The target, a PIN domain ribonuclease of the VapC toxin family: MRFVLDSYAMISFLQREKGFETVKKAMEKSIQKGQKTLMTTVNWGEVYYIIKREEGARVADAMVEIMDTLPVELLPAGREITRQAAALKSEKKMSYADCFAAAAAIMHKAVLITGDKEFKEVEKEIEIEWI

The starting binder, a nanobody: QVQLVESGGGLVQAGGSLRLSCAASGLTLFINAMGWFRQAPGKEREFVAAIYINGNAFYADSVKGRFTISRDNSKNTQYLQMNSLKPEDTAVYYCAASEGIRYFRVSNYDYWGQGTQVTVSS

The two are predicted to dock like this:
Amino acid sequence: MRFVLDSYAMISFLQREKGFETVKKAMEKSIQKGQKTLMTTVNWGEVYYIIKREEGARVADAMVEIMDTLPVELLPAGREITRQAAALKSEKKMSYADCFAAAAAIMHKAVLITGDKEFKEVEKEIEIEWI
Amino acid sequence: QVQLVESGGGLVQAGGSLRLSCAASGLTLFINAMGWFRQAPGKEREFVAAIYINGNAFYADSVKGRFTISRDNSKNTQYLQMNSLKPEDTAVYYCAASEGIRYFRVSNYDYWGQGTQVTVSS
């Protein structure tokens, strides 16, 4: 079983918020299986701008290198994942960025880790580990 | 199990220098930052310096230009070089480690050492 992290989950880990331990354990489980957790570049971008806004550029630059050391595989926003995200956006009351995380979970048959309640819109389509 | 052990504290005259060391063991790959805090008698524990795994360092305003934080990855040890010491630098200095990205609050750090006393005489 693979995991997808959205920006909520990654920020919870980086800022030691509620759900920190759950995200950490998901990455540990992935390592034990010789795998990486998944995250789209769209959601990575959300983490970057939120951290830069809240903590400043020097912390955000450190975050880039920190995330490169984590067992997280970045999924590019290619046409296939974009089409899936766009289809979700057309039918669900979710931000476009959230639709990319959901699309990744569908395409990779992965469990999405999030605390963002917008993902209730897709509970029938994907398995969610709520934090 | 993460363990942090400080050393290098002691008594020094104002204007002098000390180098604190923090030897770490059991570090996880999730440790993002290491830091130093200090606590003077009757005061709250306060931020001194932090260094991320990428080498970016951050300092409290009261120590900028006088203190330098660094790390030696081969020895799992971080250092706090303290120059131009003042009596107001007198405190117990604590090494800390964080699995998060924030660095300036006690609550941001997951692991702590036992502390080492630094006394700066006038």
């Amino acid at each position: 079983m693979r995991f997808v992290l959205d920006s909520y989950a990654m920020i919870s880990f980086l800022q030691r918020e509620k759900g920190f331990e759950t995200v950490k354990k998901a990455m540990e489980k992935s390592i034990q299986k010789g795998q990486k957790t998944l995250m789209t570049t769209v959601n990575w971008g959300e983490v970057y701008y939120i951290i830069k806004r809240e903590e400043g550029a020097r912390v955000a630059d450190a975050m880039v290198e920190i995330m490169d050391t984590l067992p997280v595989e970045l999924l590019p926003a290619g046409r296939e994942i974009t089409r899936q995200a766009a289809a979700l956006k057309s039918e669900k009351k979710m931000s476009y960025a959230d639709c990319f995380a959901a699309a990744a979970a569908i395409m990779h048959k992965a469990v999405l880790i999030t605390g963002d309640k917008e993902f209730k819109e897709v509970e029938k389509e994907i398995e969610i580990e709520w934090i | 199990q993460v363990q942090l052990v400080e050393s290098g504290g002691g008594l020094v005259q104002a204007g002098g220098s000390l180098r604190l060391s923090c030897a770490a063991s059991g570090l996880t790959l999730f440790i993002n930052a290491m830091g130093w805090f200090r606590q003077a008698p009757g005061k709250e524990r306060e931020f001194v310096a932090a260094i991320y795994i990428n080498g970016n360092a951050f300092y409290a305003d009261s120590v900028k230009g006088r203190f330098t934080i660094s790390r030696d990855n081969s020895k799992n040890t971080q250092y706090l070089q303290m120059n131009s010491l003042k009596p107001e630098d007198t405190a117990v200095y604590y090494c800390a480690a964080s699995e998060g990205i924030r660095y300036f609050r006690v609550s941001n750090y997951d692991y702590w050492g036992q502390g080492t006393q630094v006394t700066v005489s006038s």

The site was largely helical. Target Phe13, Met27, Leu70 and Pro71 offered a hydrophobic patch to the binder's CDR1, while Arg58, Val59, Ala62 and Ile66 lined a helix facing CDR2. CDR3 reached the same helix and a set of charged target residues: Arg16, Glu17, Lys24 and Glu55.

Residues are numbered sequentially along each chain, not by an antibody scheme, and every replacement was made in the binder. All structures and binding effects came from computation rather than experiment. Each mutant was compared with the current lead, initially the starting nanobody.

## Mutant 1: Leu29 to Met and Phe30 to Tyr

In CDR1, Leu29 rested on target Ile31, and Phe30 lay among target Phe13, Lys24, Met27, Glu28, Leu70 and Pro71. With both replaced, predicted affinity fell. The complex could not be modelled reliably, so the new contacts were unknown. A hydroxyl may have been unwelcome in the hydrophobic patch, but the more flexible methionine could also have contributed.

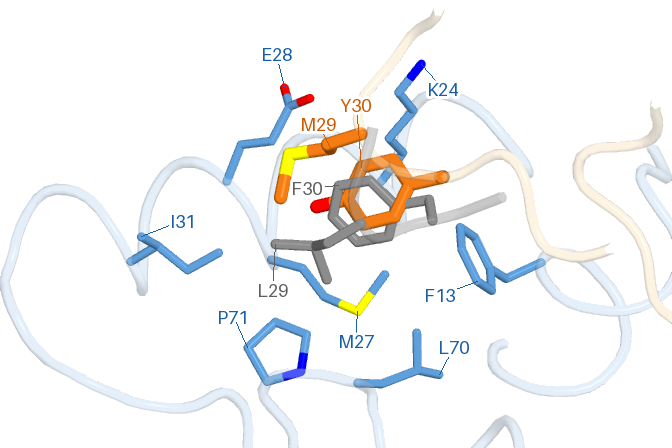
Leu29 to Met and Phe30 to Tyr, with old side chains gray, new ones orange and target residues blue, including Phe13, Met27 and Ile31. Here and below, any dashes link polar atoms that lie close in one sampled model; the description keeps to bonds found in a majority of the models.

## Mutant 2: Phe58 to Leu

The ring of Phe58, in CDR2, packed against target Arg58 and Val59. The modelled interaction became weaker with leucine, and no dependable pose emerged. Leucine is hydrophobic too, so the breadth or flatness of the ring probably mattered.

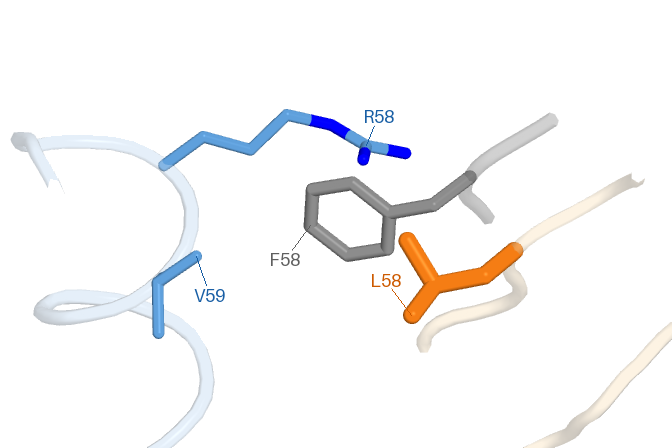
Phe58 to Leu beside target Arg58 and Val59.

## Mutant 3: Asn56 to Gly

Asn56 of CDR2 formed a hydrogen bond to the backbone of target Arg58. Predicted affinity rose on removal of the side chain, and this mutant became the current lead. Gly56 only grazed target Arg58, so the contacts did not explain the gain. Glycine permits backbone angles that are costly for other residues and may have relaxed the loop.

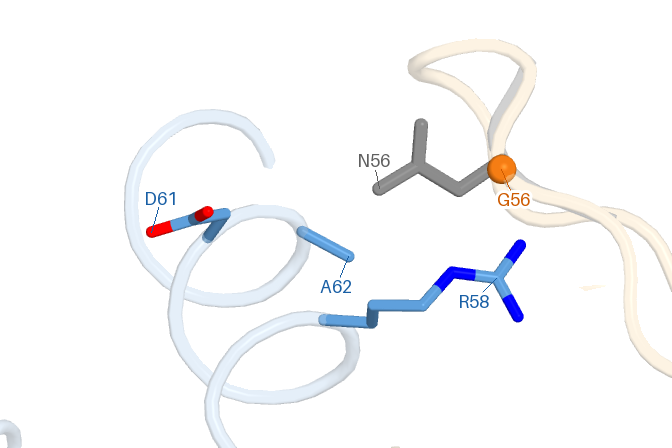
Asn56 to Gly near target Arg58, Asp61 and Ala62.

## Mutant 4: Phe30 to Tyr and Ile101 to Thr

Binder Phe30 occupied the patch around target Phe13 and Met27. Ile101, in CDR3, touched target Leu14, Ile51 and Val59 and shared a backbone hydrogen bond with Leu14. The predicted effect of the pair was strongly negative, and the binding geometry was uncertain. Each replacement brought a hydroxyl to a largely nonpolar contact, where shedding water may have gone uncompensated, but their shares could not be separated.

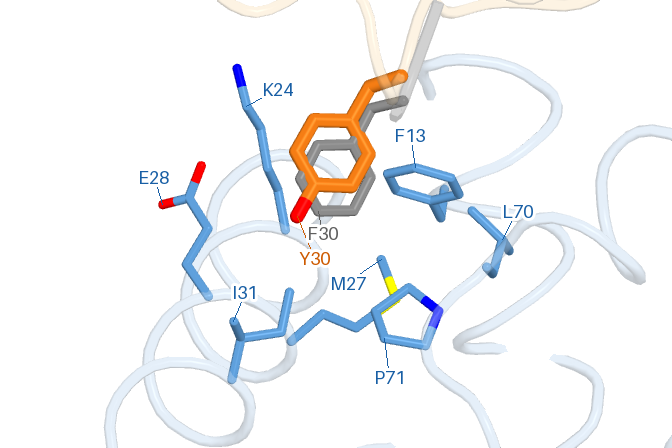
Phe30 to Tyr among target residues including Phe13, Met27 and Leu70.

## Mutant 5: Phe104 to Tyr

Phe104, in CDR3, had no persistent contact with the target. Tyrosine made the modelled interaction much stronger and joined Gly56 in the current lead. Tyr104 packed against target Glu55 and formed a hydrogen bond with it, while the backbone of binder Ser107 gained a hydrogen bond to target Arg16. The added hydroxyl had found an acceptor, which probably fixed the ring in place and may have steadied the rest of the loop.

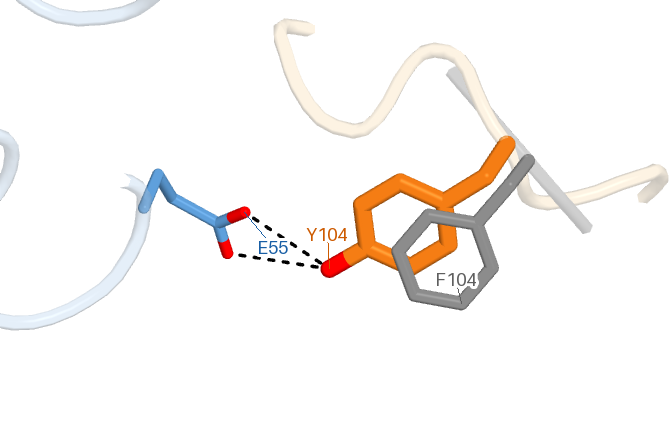
Phe104 to Tyr beside target Glu55.

## Mutant 6: Glu99 to Gln

Glu99 of CDR3 formed a salt bridge with target Lys24. With the neutral amide in its place, predicted affinity fell. Gln99 hydrogen-bonded to that lysine and lay against target Phe20. Binder Ile101 exchanged target Val59 and Met63 for Ile51, binder Tyr52 reached target Val59, and binder Ser107 lost its bond to target Arg16. Since the two side chains are similar in shape, the missing charge was the likely cause.

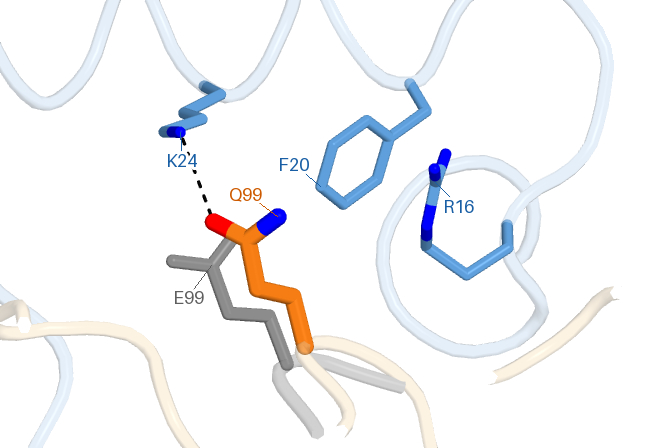
Glu99 to Gln with target Arg16, Phe20 and Lys24.

## Mutant 7: Phe30 to Tyr

Binder Phe30, still seated against target Phe13, Met27, Leu70 and their neighbors, was now replaced alone. Predicted affinity fell sharply, and the binder could not be placed with confidence. One hydroxyl was thus enough for a large penalty, presumably because the patch lacked either room or a hydrogen-bonding partner for it.

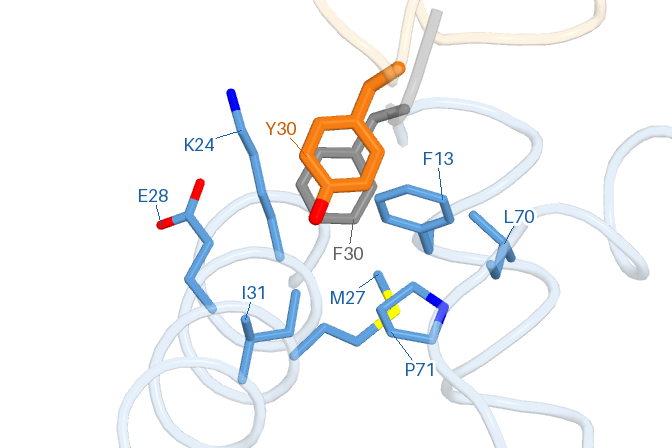
Phe30 to Tyr with target residues including Phe13, Lys24, Met27 and Pro71.

## Mutant 8: Asn54 to Leu and Asp110 to Ser

Asn54 in CDR2 touched target Ala62 and Glu65, and Asp110 in CDR3 made a salt bridge with target Arg16. Together the replacements left the modelled interaction much weaker. Leu54 retained only the Glu65 contact, and binder Ile53 lost target Ile66. Ser110 hydrogen-bonded to target Arg16, which gained a salt bridge with binder Glu99. Poorer packing along the helix was one plausible cause, although neither replacement was tested alone.

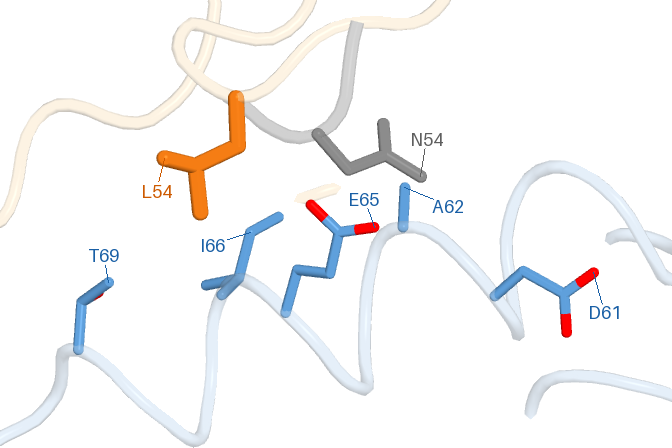
Asn54 to Leu near target residues including Ala62, Glu65 and Ile66.

## Mutant 9: Tyr103 to Trp and Asn108 to Trp

Within CDR3, Tyr103 leaned on target Val59, and Asn108 just brushed target Arg16. The two tryptophans had a large negative predicted effect. Trp108 packed against Arg16, and binder Glu99 against target Lys24, but Trp103 scarcely reached Val59. Binder Phe30 and Ile101 lost target Leu70 and Val59, respectively, and binder Tyr104 lost its hydrogen bond to target Glu55. The added bulk appeared to have disturbed contacts worth more than those it created.

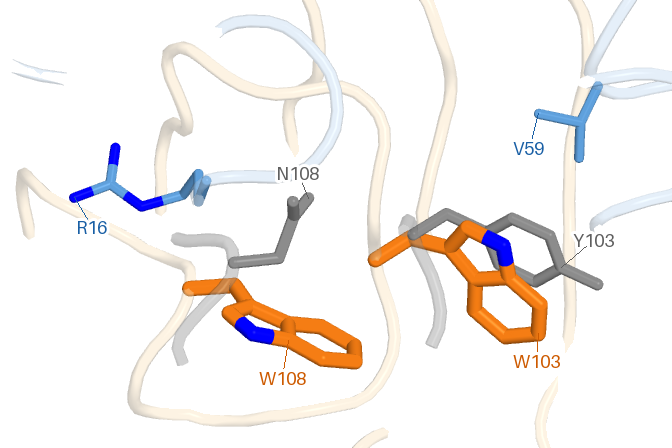
Tyr103 to Trp and Asn108 to Trp with target Val59 and Arg16.

## Mutant 10: Ile53 to Tyr

Ile53 of CDR2 sat against target Glu65, Ile66 and Thr69. The predicted effect of tyrosine was negative. Despite its greater size, the new residue made no lasting contact with the target, suggesting that a long, rigid ring could not settle where the compact branched chain had.

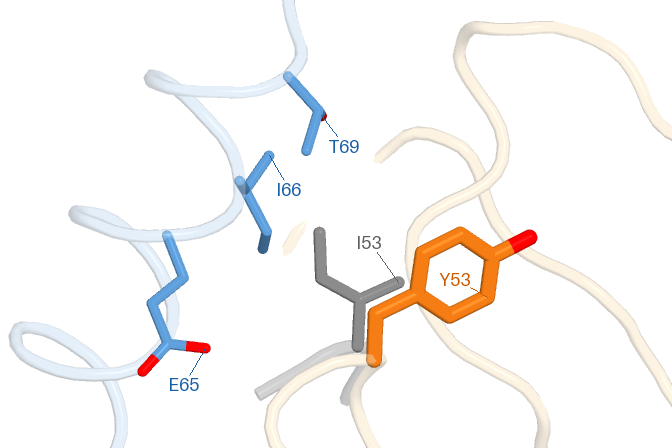
Ile53 to Tyr beside target Glu65, Ile66 and Thr69.

## Mutant 11: Tyr52 to Phe and Ile101 to Val

Tyr52 in CDR2 contacted target Ala62 and Ile66. Ile101 in CDR3 packed against target Leu14, Val59 and Met63, besides making its backbone bond to Leu14. Trimming both side chains made the modelled interaction far weaker and left no trustworthy pose. Valine may have underfilled the hydrophobic contact, or the tyrosine hydroxyl may have supported the binder's own structure.

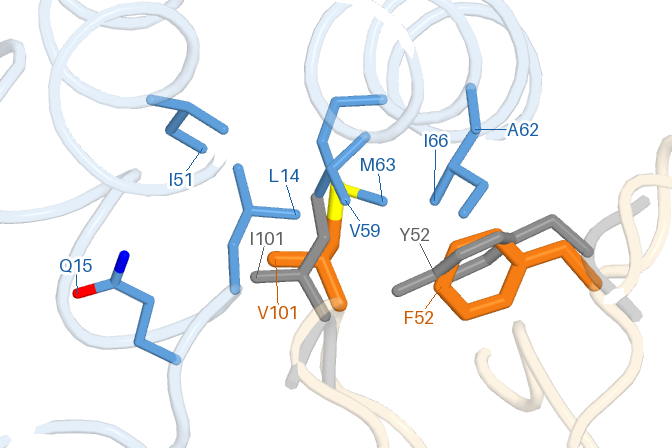
Tyr52 to Phe and Ile101 to Val with target residues including Leu14, Val59, Ala62 and Ile66.

## Mutant 12: Tyr104 to Arg

Binder Tyr104 engaged target Glu55 through both packing and a hydrogen bond. With arginine, predicted affinity fell steeply. Although its charge complemented the glutamate, Arg104 held no stable target contact, and binder Tyr103 lost target Val59. The position seemed to need a precisely placed donor, which a flexible charged chain did not supply.

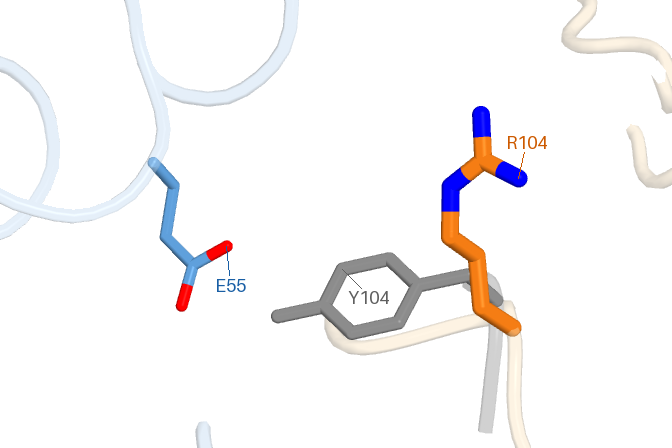
Tyr104 to Arg near target Glu55.

## Mutant 13: Asn108 to Gln

Asn108 of CDR3 made only glancing contact with target Arg16. Lengthening it by a methylene group had a strongly negative predicted effect, and the arrangement of the complex was left in doubt. So marginal a contact did not account for the loss, though a role for asparagine in shaping the loop was possible.

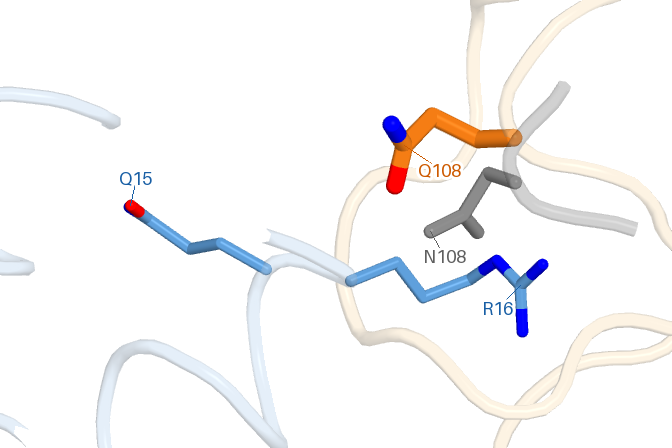
Asn108 to Gln near target Gln15 and Arg16.

## Mutant 14: Ile53 to Val and Gly100 to Glu

Ile53 in CDR2 lay on target Glu65, Ile66 and Thr69, while Gly100 in CDR3 lightly touched target Leu14 and Arg16. A large fall in predicted affinity followed their replacement, with no reliable structure from which to read contacts. Valine may have reduced the packing, and glutamate may have crowded or strained a stretch of loop suited to glycine.

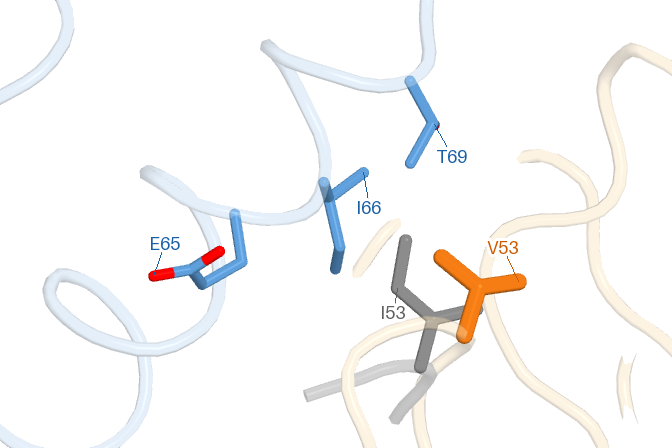
Ile53 to Val beside target Glu65, Ile66 and Thr69.

## Mutant 15: Ala57 to Thr and Asp110 to Ser

The backbone of Ala57, in CDR2, hydrogen-bonded to target Arg58, and Asp110 in CDR3 was paired with target Arg16. The modelled interaction grew stronger, and both replacements passed into the current lead. Thr57 kept the backbone bond. Ser110 formed a hydrogen bond to target Arg16, which again gained a salt bridge with binder Glu99, perhaps offsetting the one lost.

Neither replacement could be credited alone. However, Ser110 had also been present in mutant 8, and its acceptance here pointed to Leu54 as the likelier source of that earlier loss.

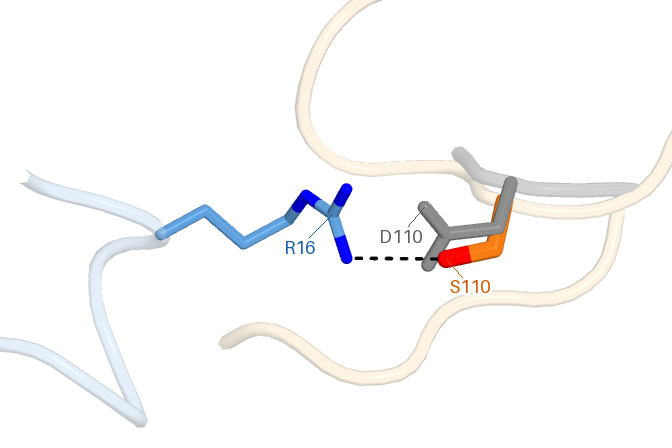
Asp110 to Ser beside target Arg16.

## Mutant 16: Tyr104 to Leu

Binder Tyr104 still lay against target Glu55 and hydrogen-bonded to it. Leucine made the modelled interaction much weaker. Leu104 found no steady partner on the target. Binder Ile101 lost its packing and Arg102 its hydrogen bond with target Gln15, and binder Leu29 lost target Pro71. Taken with phenylalanine and arginine, this suggested that the position depended on ring and hydroxyl together.

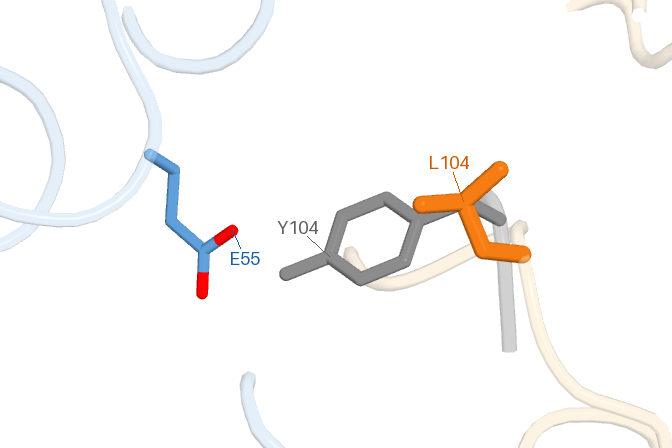
Tyr104 to Leu near target Glu55.

## The final design and the preferences of the site

The best design was mutant 15, which carried Asn56 to Gly, Ala57 to Thr, Phe104 to Tyr and Asp110 to Ser. Its predicted affinity was far above that of the starting nanobody, and its interface was modelled with confidence.

Its sequence: QVQLVESGGGLVQAGGSLRLSCAASGLTLFINAMGWFRQAPGKEREFVAAIYINGGTFYADSVKGRFTISRDNSKNTQYLQMNSLKPEDTAVYYCAASEGIRYYRVSNYSYWGQGTQVTVSS

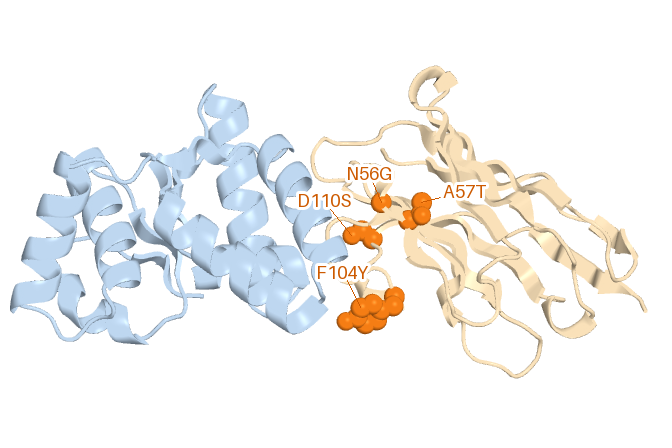
The whole final complex, with the target pale blue, the binder pale orange and side chains that differ from the start as orange spheres.

The predictions favored closely fitted hydrophobic side chains on the binder: Phe30 in the patch around target Phe13 and Met27, Ile53 against target Ile66 and Thr69, and an aromatic Phe58 over target Arg58 and Val59. Binder Ile101 combined nonpolar packing with a backbone bond to target Leu14, although it was only ever replaced alongside another residue.

On the polar side, they favored tyrosine at binder position 104, joining Arg102 at target Glu55, and a negative charge at binder position 99 for target Lys24 and Arg16. Glycine was preferred to asparagine at binder position 56, and Thr57 and Ser110 were favored as a pair.

The predictions argued against a hydroxyl on binder residue 30, a tyrosine ring at 53, leucine at 58 and a longer amide at 108, as well as paired tryptophans at 103 and 108. The same change, phenylalanine to tyrosine, greatly lowered predicted affinity at position 30 and greatly raised it at 104, suggesting that an added hydroxyl paid off where the target offered it a well-placed partner.